A phenylalanine sits in a loop near the start of this target, a sulfurtransferase from Gammaproteobacteria. Together with a nearby valine, isoleucines and a leucine, it forms a greasy patch bordered by acidic side chains. The binder is a 70-residue miniprotein that lays its second helix across this patch.

Target: METATIEDVVFDEYGFLANPGAWDRELAESIAGDLGIERLTEDHWRLIDYVREHWQRCRAIHPAQQICRHFGLDKKCVWRLFVGPLELWKVAGLPYPGTEAYTYMENEDPLSPPFPHALTGFTGSSPPGSPGHGRST

Starting binder: PRRERLIIPANPDKNELVVRAISRRAKLTSKQRILLRYMFKKAARERQRVVIDIPYADDGGPPELKIRLQ

The two are predicted to dock like this:
Amino acid sequence: METATIEDVVFDEYGFLANPGAWDRELAESIAGDLGIERLTEDHWRLIDYVREHWQRCRAIHPAQQICRHFGLDKKCVWRLFVGPLELWKVAGLPYPGTEAYTYMENEDPLSPPFPHALTGFTGSSPPGSPGHGRST
Amino acid sequence: PRRERLIIPANPDKNELVVRAISRRAKLTSKQRILLRYMFKKAARERQRVVIDIPYADDGGPPELKIRLQ
Repeated sequence: METATIEDVVFDEYGFLANPGAWDRELAESIAGDLGIERLTEDHWRLIDYVREHWQRCRAIHPAQQICRHFGLDKKCVWRLFVGPLELWKVAGLPYPGTEAYTYMENEDPLSPPFPHALTGFTGSSPPGSPGHGRST
Repeated sequence: PRRERLIIPANPDKNELVVRAISRRAKLTSKQRILLRYMFKKAARERQRVVIDIPYADDGGPPELKIRLQ
């Protein structure tokens, strides 16, 4: 089976891998190294594989605390294992997720309550468009 | 020199040091550092050398780096 060549590994202007098919575990290690993540442990790989599978199936992001809960890890596991959700996404070799998803991941809070929407409502004295209205019911 | 070719055997114990040294010397971007690191990992697994052509930019910006294995 052929591996990705260096010519197939293309990053967009935002630093995301443009072709998810060019990804392999060695590329993930290389991206992680540039982000300051010295070694990818079994817990790292669990999260990476989960995020890649979820995106392949649903073409959507997954809230970081819910990923951690899925694996029985502490709710801060994404920030502990990676710098944050965006860095997990980049190490997983997934493409630019669109402006809304990017902004959500950039602003995810490791200390948020069980329901992210409740925090948005509390801090939502700011503009009407700031809350993630589609998250909580 | 305006152009430089480096031929470096990959050694898993030294790859990170070499990548950092080249990255600093040539002022590589994040994308270039990731690609260089990736090629050193492949070379170490396959016991190959990394050939790097560095055509330094006249304005001091990042070079158009070319990397291959042999």

All structures and outcomes here are computed, with a model judging each interface in place of any measurement.

At the start, the binder's I34, L35, Y38 and M39 cover the target's I6, V9, F11, L27 and I31. Around them, the binder's R33 and R37 form salt bridges with the target's D34, while K41 and R45 pair with the target's E29 and E26. Each variant is made from, and compared with, the best design so far, which we call the template. Edits always refer to binder residues.

The first variant combines K42Y, on the interface helix, with I67M, on the third strand. K42 only grazes the target's A4 and E26, and I67 grazes the target's I6. The predicted effect is strongly negative. The model finds no reliable way to dock this variant, so there are no new contacts to read, and this result alone cannot separate the edits.

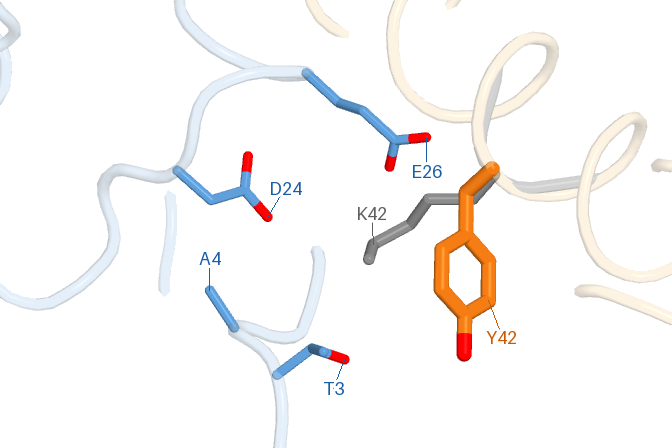
K42Y near the target's T3, A4, D24 and E26, overlaid on the template's pose, with the old side chain gray, the new one orange and target residues blue. Only one of the repeated predictions is pictured each time, with dashes for its possible hydrogen bonds; only those that persist from model to model count as bonds in the text.

M39A shortens a helix residue that rests against the target's I6. The edit is predicted to be advantageous, and it enters the template. Alanine still reaches I6, and the binder's I34 gains a backbone hydrogen bond to the target's S30. A smaller side chain may let the helix settle more comfortably.

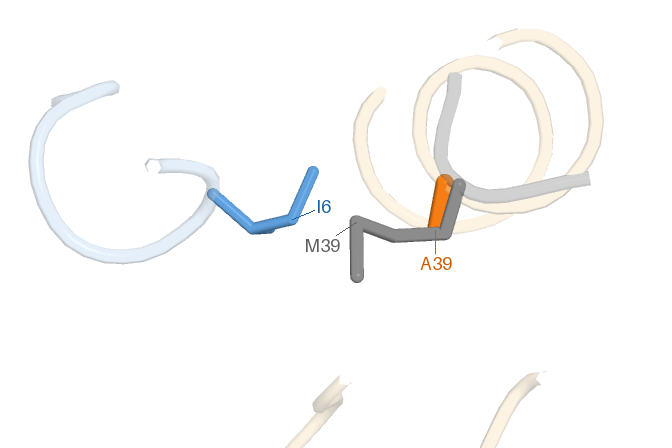
M39A beside the target's I6.

R33Y and L35P change an arginine paired with the target's D34 and a leucine lying on the target's V9 and F11. This variant is a much poorer predicted binder, with no dependable placement on the target. Either edit could be responsible: tyrosine cannot form the salt bridge, and proline tends to disrupt a helix from within.

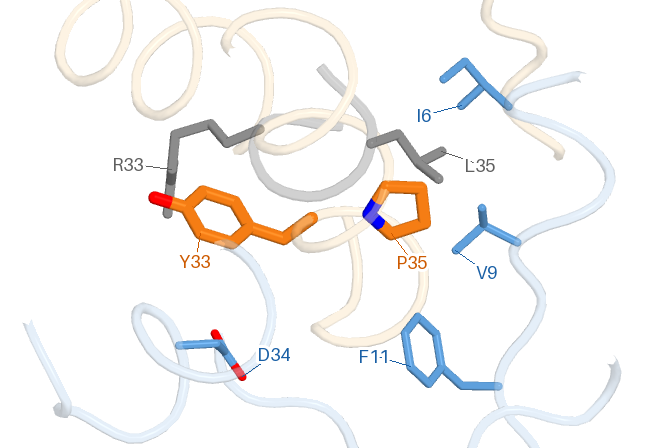
L35P and R33Y with the target's I6, V9, F11 and D34.

Next come K41R and K42I. K41 forms a salt bridge with the target's E29, while K42 brushes the target's T5, I6 and E26. The pair is expected to enhance affinity, and both edits are carried forward. R41 lies across the target's E26, E29 and S30 and pairs with E26, which the binder's R45 releases. I42 remains peripheral, but the binder's L69 now meets the target's I6. Broader packing may explain the gain, though neither edit can claim it alone.

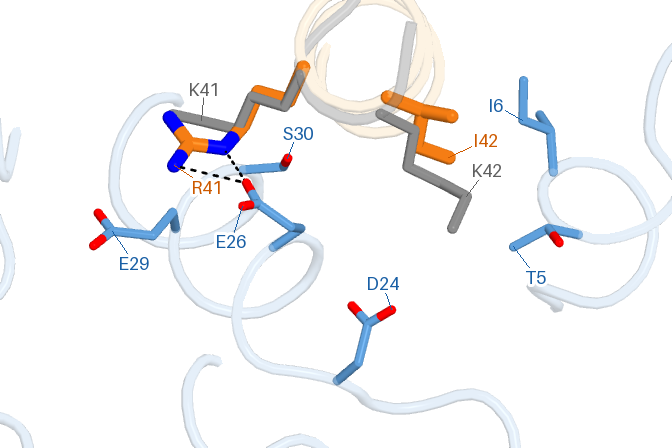
K41R and K42I with the target's T5, I6, E26, E29 and S30.

I42L, L69F and Q70R arrive together. I42 lightly touches the target's T5 and I6, L69 sits against I6, and Q70, at the end of the chain, skims the target's E2. The variant is predicted to bind worse. L42 now leans on the target's E26, F69 stays on I6, and R70 has no lasting contact. These small shifts offer no clear explanation.

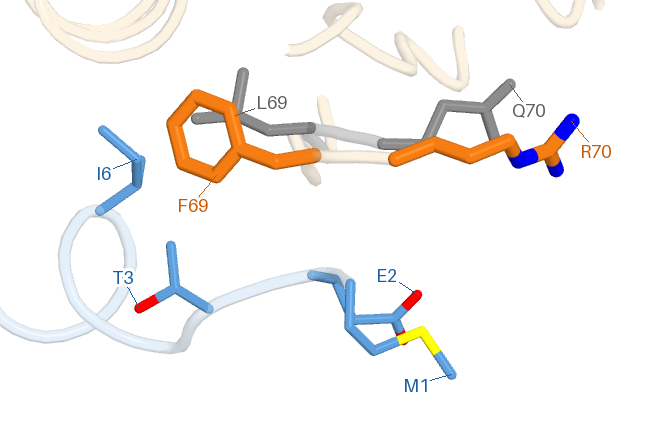
L69F and Q70R near the target's M1, E2, T3 and I6.

K31P replaces a lysine that rests on the target's F11 and hydrogen bonds to the backbone of the target's D12. The edit is predicted to be tolerated, with no real gain, so the template stays. Proline gives up the hydrogen bond but keeps the contact with F11. It probably fits because this is the first turn of the helix, where proline is easily accommodated.

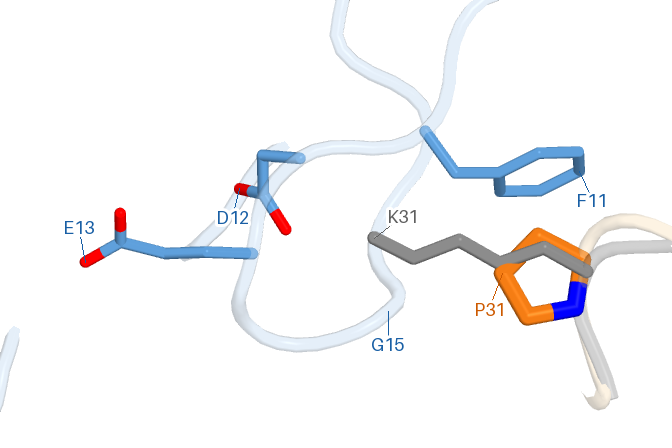
K31P beside the target's F11, D12, E13 and G15.

P9E alters a residue of the first strand that has no steady contact with the target. It is predicted to be highly damaging. The glutamate makes no stable contact either, yet the binder's R37 loses its salt bridge to the target's D34 and R41 leaves the target's S30, while R45 regains the target's E26. The cause is presumably indirect, perhaps a change in the fold or added negative charge against an acidic target.

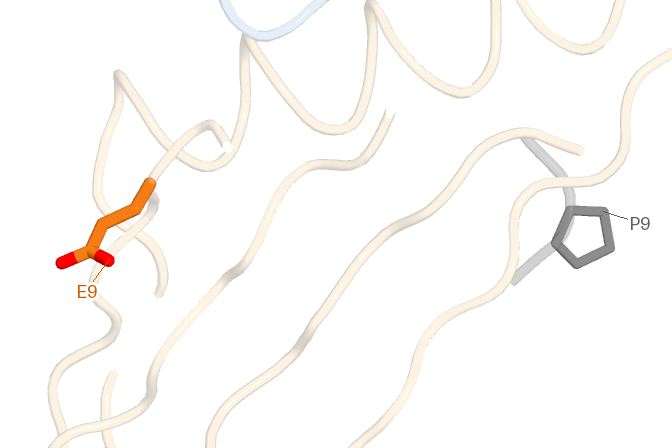
P9E, with the template overlaid on the variant's pose and no target residue close enough to draw.

Y38W enlarges a central residue of the interface helix. The tyrosine touches the target's I6, V9, D24, E26 and L27, hydrogen bonds to D24, and makes a backbone hydrogen bond with the target's S30. The edit is expected to reduce affinity sharply. Tryptophan keeps most of these contacts, including the hydrogen bonds, although the binder's L69 comes away from I6. The contacts explain little, but the larger ring may fit the space poorly.

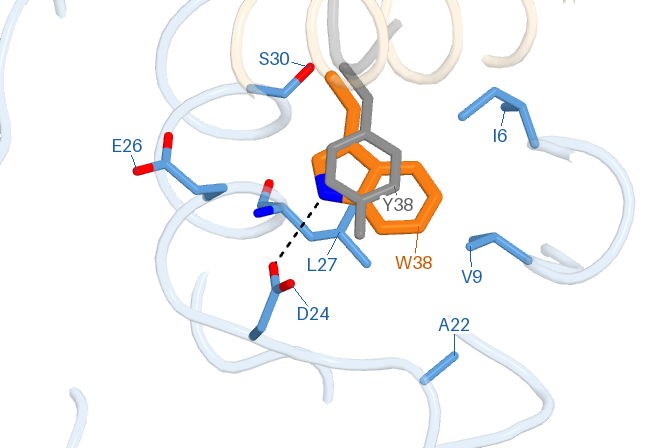
Y38W among the target's I6, V9, A22, D24, E26, L27 and S30.

K31H, R41Y and R45G span the helix. K31 contacts the target's F11 and D12, R41 covers the target's E26, E29 and S30, and R45 just reaches E26. The variant is predicted to bind far worse. H31 stays on F11 without the bond to D12, Y41 keeps the packing without the salt bridge, and G45 has no steady contact. Removing both arginines beside the target's glutamates is a plausible cause, as is glycine's tendency to loosen a helix.

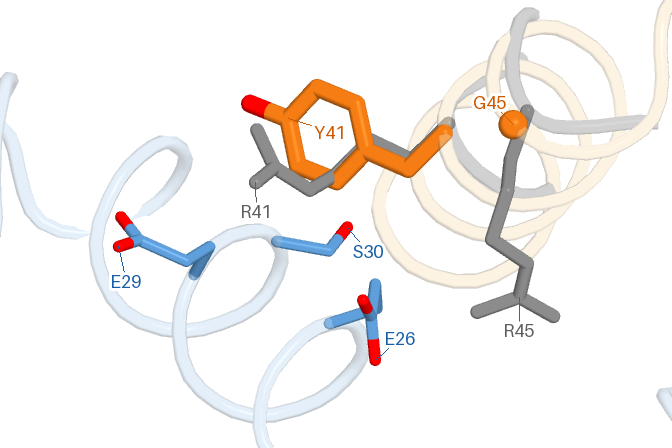
R41Y and R45G facing the target's E26, E29 and S30.

Another variant joins T29S, in a loop with no stable target contact, to K31P and R41L, which replace the lysine on the target's F11 and the arginine paired with the target's E26. The predicted effect is neutral, and the template is unchanged. S29 stays out of contact and P31 sits on F11, though the binder's L35 slips off that ring. L41 covers the same residues as the arginine did, and the binder's R45 takes over the salt bridge, which may compensate for the lost charge.

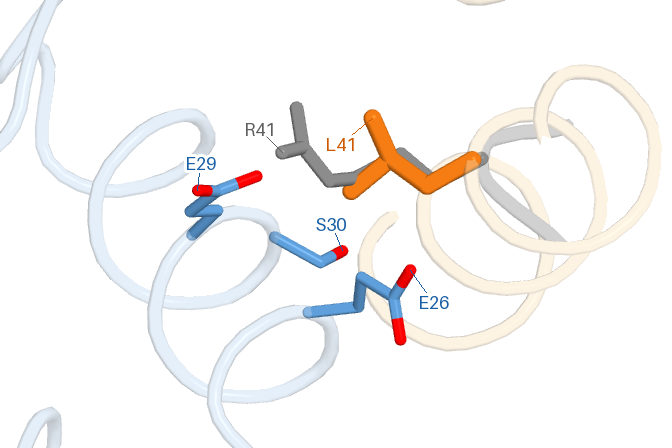
R41L against the target's E26, E29 and S30.

Y38H puts a smaller ring in place of the tyrosine that reaches the target's V9 and hydrogen bonds to the target's D24. The result is a far poorer predicted binder. Histidine loses both V9 and D24 and hydrogen bonds to the target's S30, while the binder's L69 again leaves the target's I6. Taken with tryptophan, this suggests that the site suits tyrosine's particular length and shape.

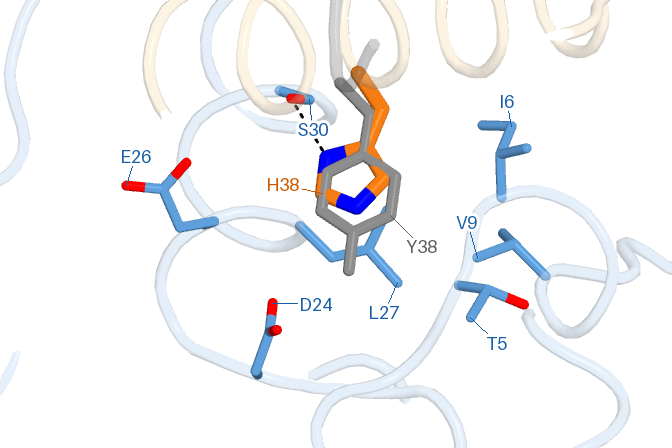
Y38H among the target's I6, V9, D24, E26, L27 and S30.

L6I, S30E and Y38W are tried as a set. The binder's L6 has no steady target contact, its S30 hydrogen bonds to the target's D34, and its Y38 lies among the target's V9, D24 and L27. The combination is predicted to be severely damaging. The new isoleucine stays off the interface and W38 retains the tyrosine's contacts, but E30 brings a negative charge close to D34. Repulsion is likely, although Y38W alone already carries a large predicted penalty.

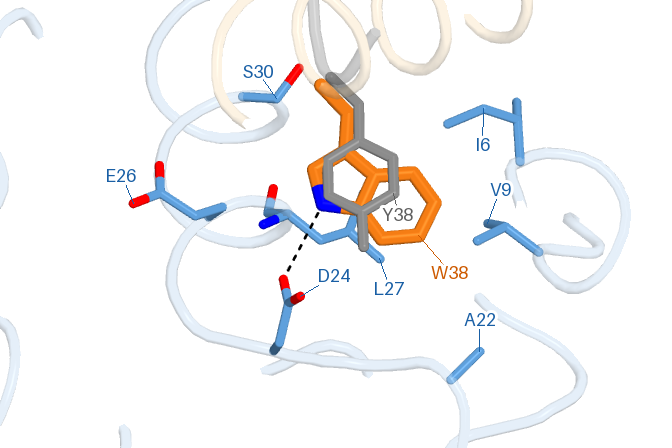
Y38W with the target's I6, V9, A22, D24, E26, L27 and S30.

I67M returns by itself, changing the strand residue that grazes the target's I6. The predicted effect is large and negative. Methionine makes no lasting target contact, and the binder's L69 loses its hold on I6. A branched isoleucine suits a strand and may keep this part of the binder in position. This edit could also account for the first variant's result.

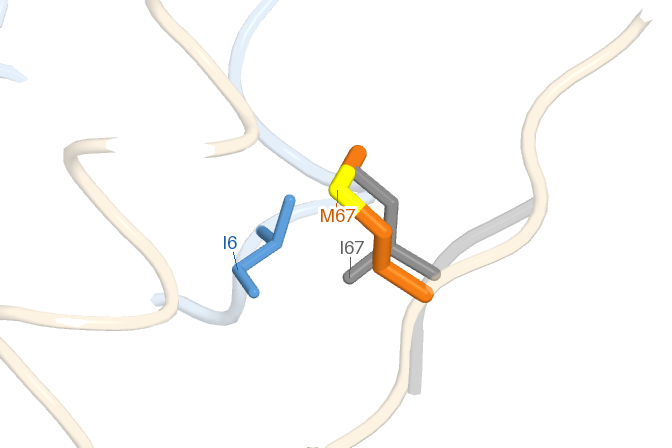
I67M near the target's I6.

R25N changes a residue on the first helix with no steady target contact, while I34R changes one nestled among the target's F11, S30, I31 and D34. Together they are expected to reduce affinity greatly, and the model cannot place the binder with confidence. Pushing a charge into the greasy patch seems the likelier cause, though the edits are not separated.

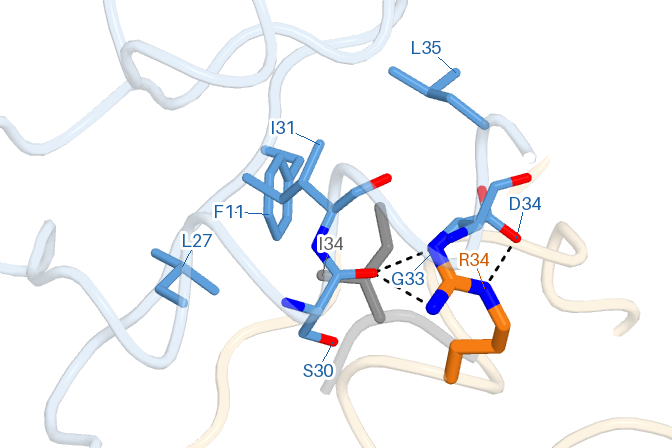
I34R with the target's F11, L27, S30, I31 and D34.

K31P, at the lysine touching the target's F11 and D12, is now paired with E46R, at a helix position without a stable target contact. The variant is predicted to bind about as well as the template and is not kept. P31 again rests on F11, and R46 only skims the target's T3, probably too lightly to matter.

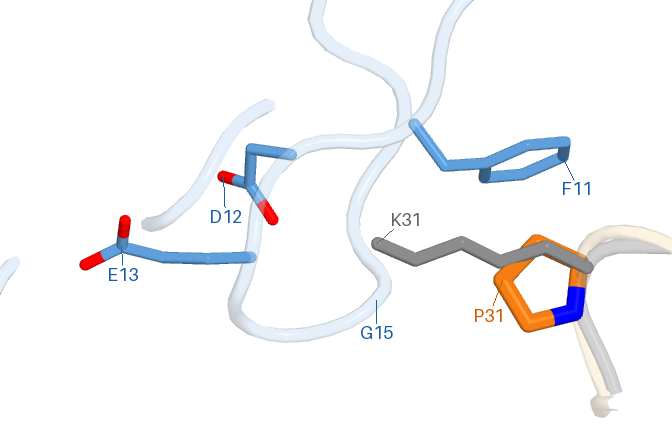
K31P next to the target's F11, D12, E13 and G15.

K31P and R41L then appear with P55T. K31 contacts the target's F11 and D12, R41 pairs with the target's E26, and P55, on the second strand, has no steady target contact. This variant is a better predicted binder and becomes the template. P31 and L41 preserve the packing, the binder's R45 lies against E26 and forms a salt bridge, and the binder's I34 regains its backbone bond to the target's S30. T55 stays off the interface. The similar variant with T29S was neutral, so threonine may help by favoring the strand, but P55T is never tested alone.

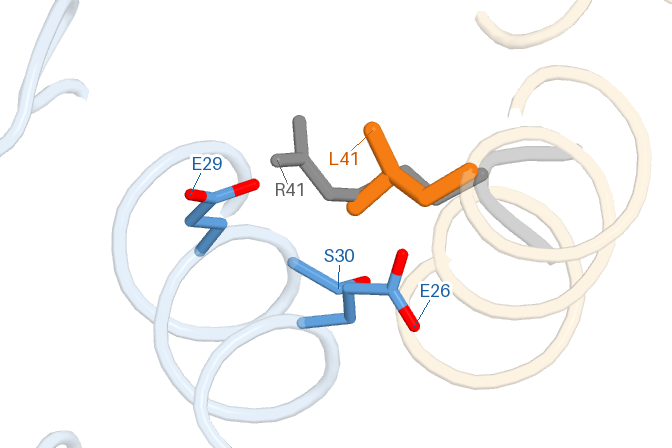
R41L beside the target's E26, E29 and S30.

I34E replaces the isoleucine held among the target's F11, S30, I31 and D34. The variant is predicted to bind much worse, and no convincing complex emerges. Glutamate would bury a charge beside the target's acidic D34. Since the arginine variant also fared badly, the position probably needs a nonpolar side chain.

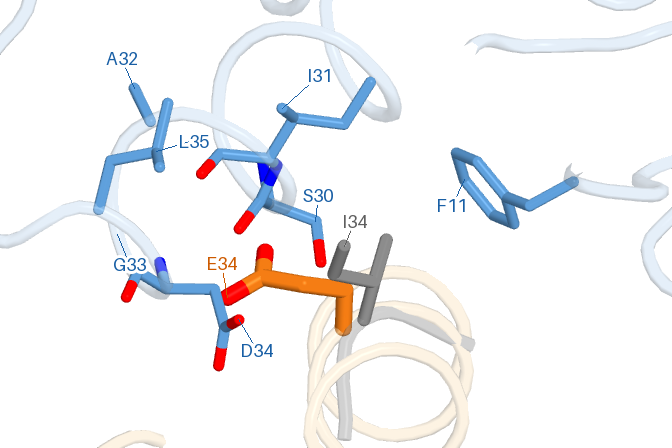
I34E, overlaid on the template's pose, with the target's F11, S30, I31 and D34.

The best design overall carries K31P, M39A, K41L, K42I and P55T. It is predicted to bind far better than the starting binder, and the model is confident in its interface.

Final binder: PRRERLIIPANPDKNELVVRAISRRAKLTSPQRILLRYAFLIAARERQRVVIDITYADDGGPPELKIRLQ

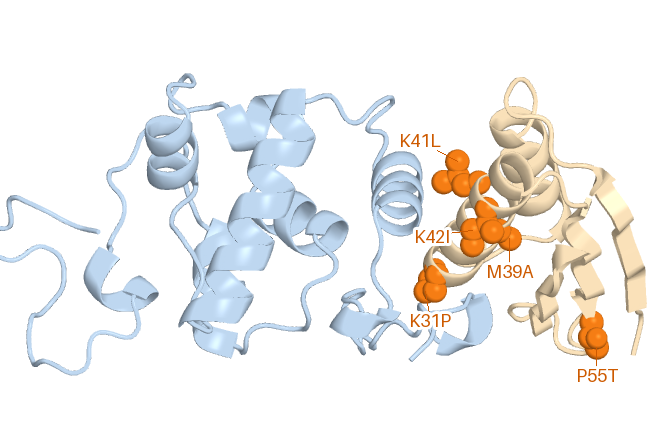
The final complex, with the target pale blue, the binder pale orange and side chains that differ from the start as orange spheres.

The predictions favor a helix with a closely fitted, largely nonpolar center. On the binder, that means isoleucine at 34 against the target's F11 and I31, leucine at 35 on the target's V9, and tyrosine at 38 reaching the target's D24. Alanine is preferred to methionine at 39, while I67 and L69 appear to support packing at the target's I6.

At the edges, the favored design keeps its S30, R33 and R37 facing the target's D34, and its R45 facing the target's E26. Position 31 accepts proline, and position 41 accepts leucine when R45 supplies the salt bridge. The predictions argue against charge at 34, tryptophan or histidine at 38, methionine at 67 and glutamate at 9. Less certainly, because these edits came in groups, they also discourage proline within the helix, an acid at 30 and removing both positive charges at 41 and 45.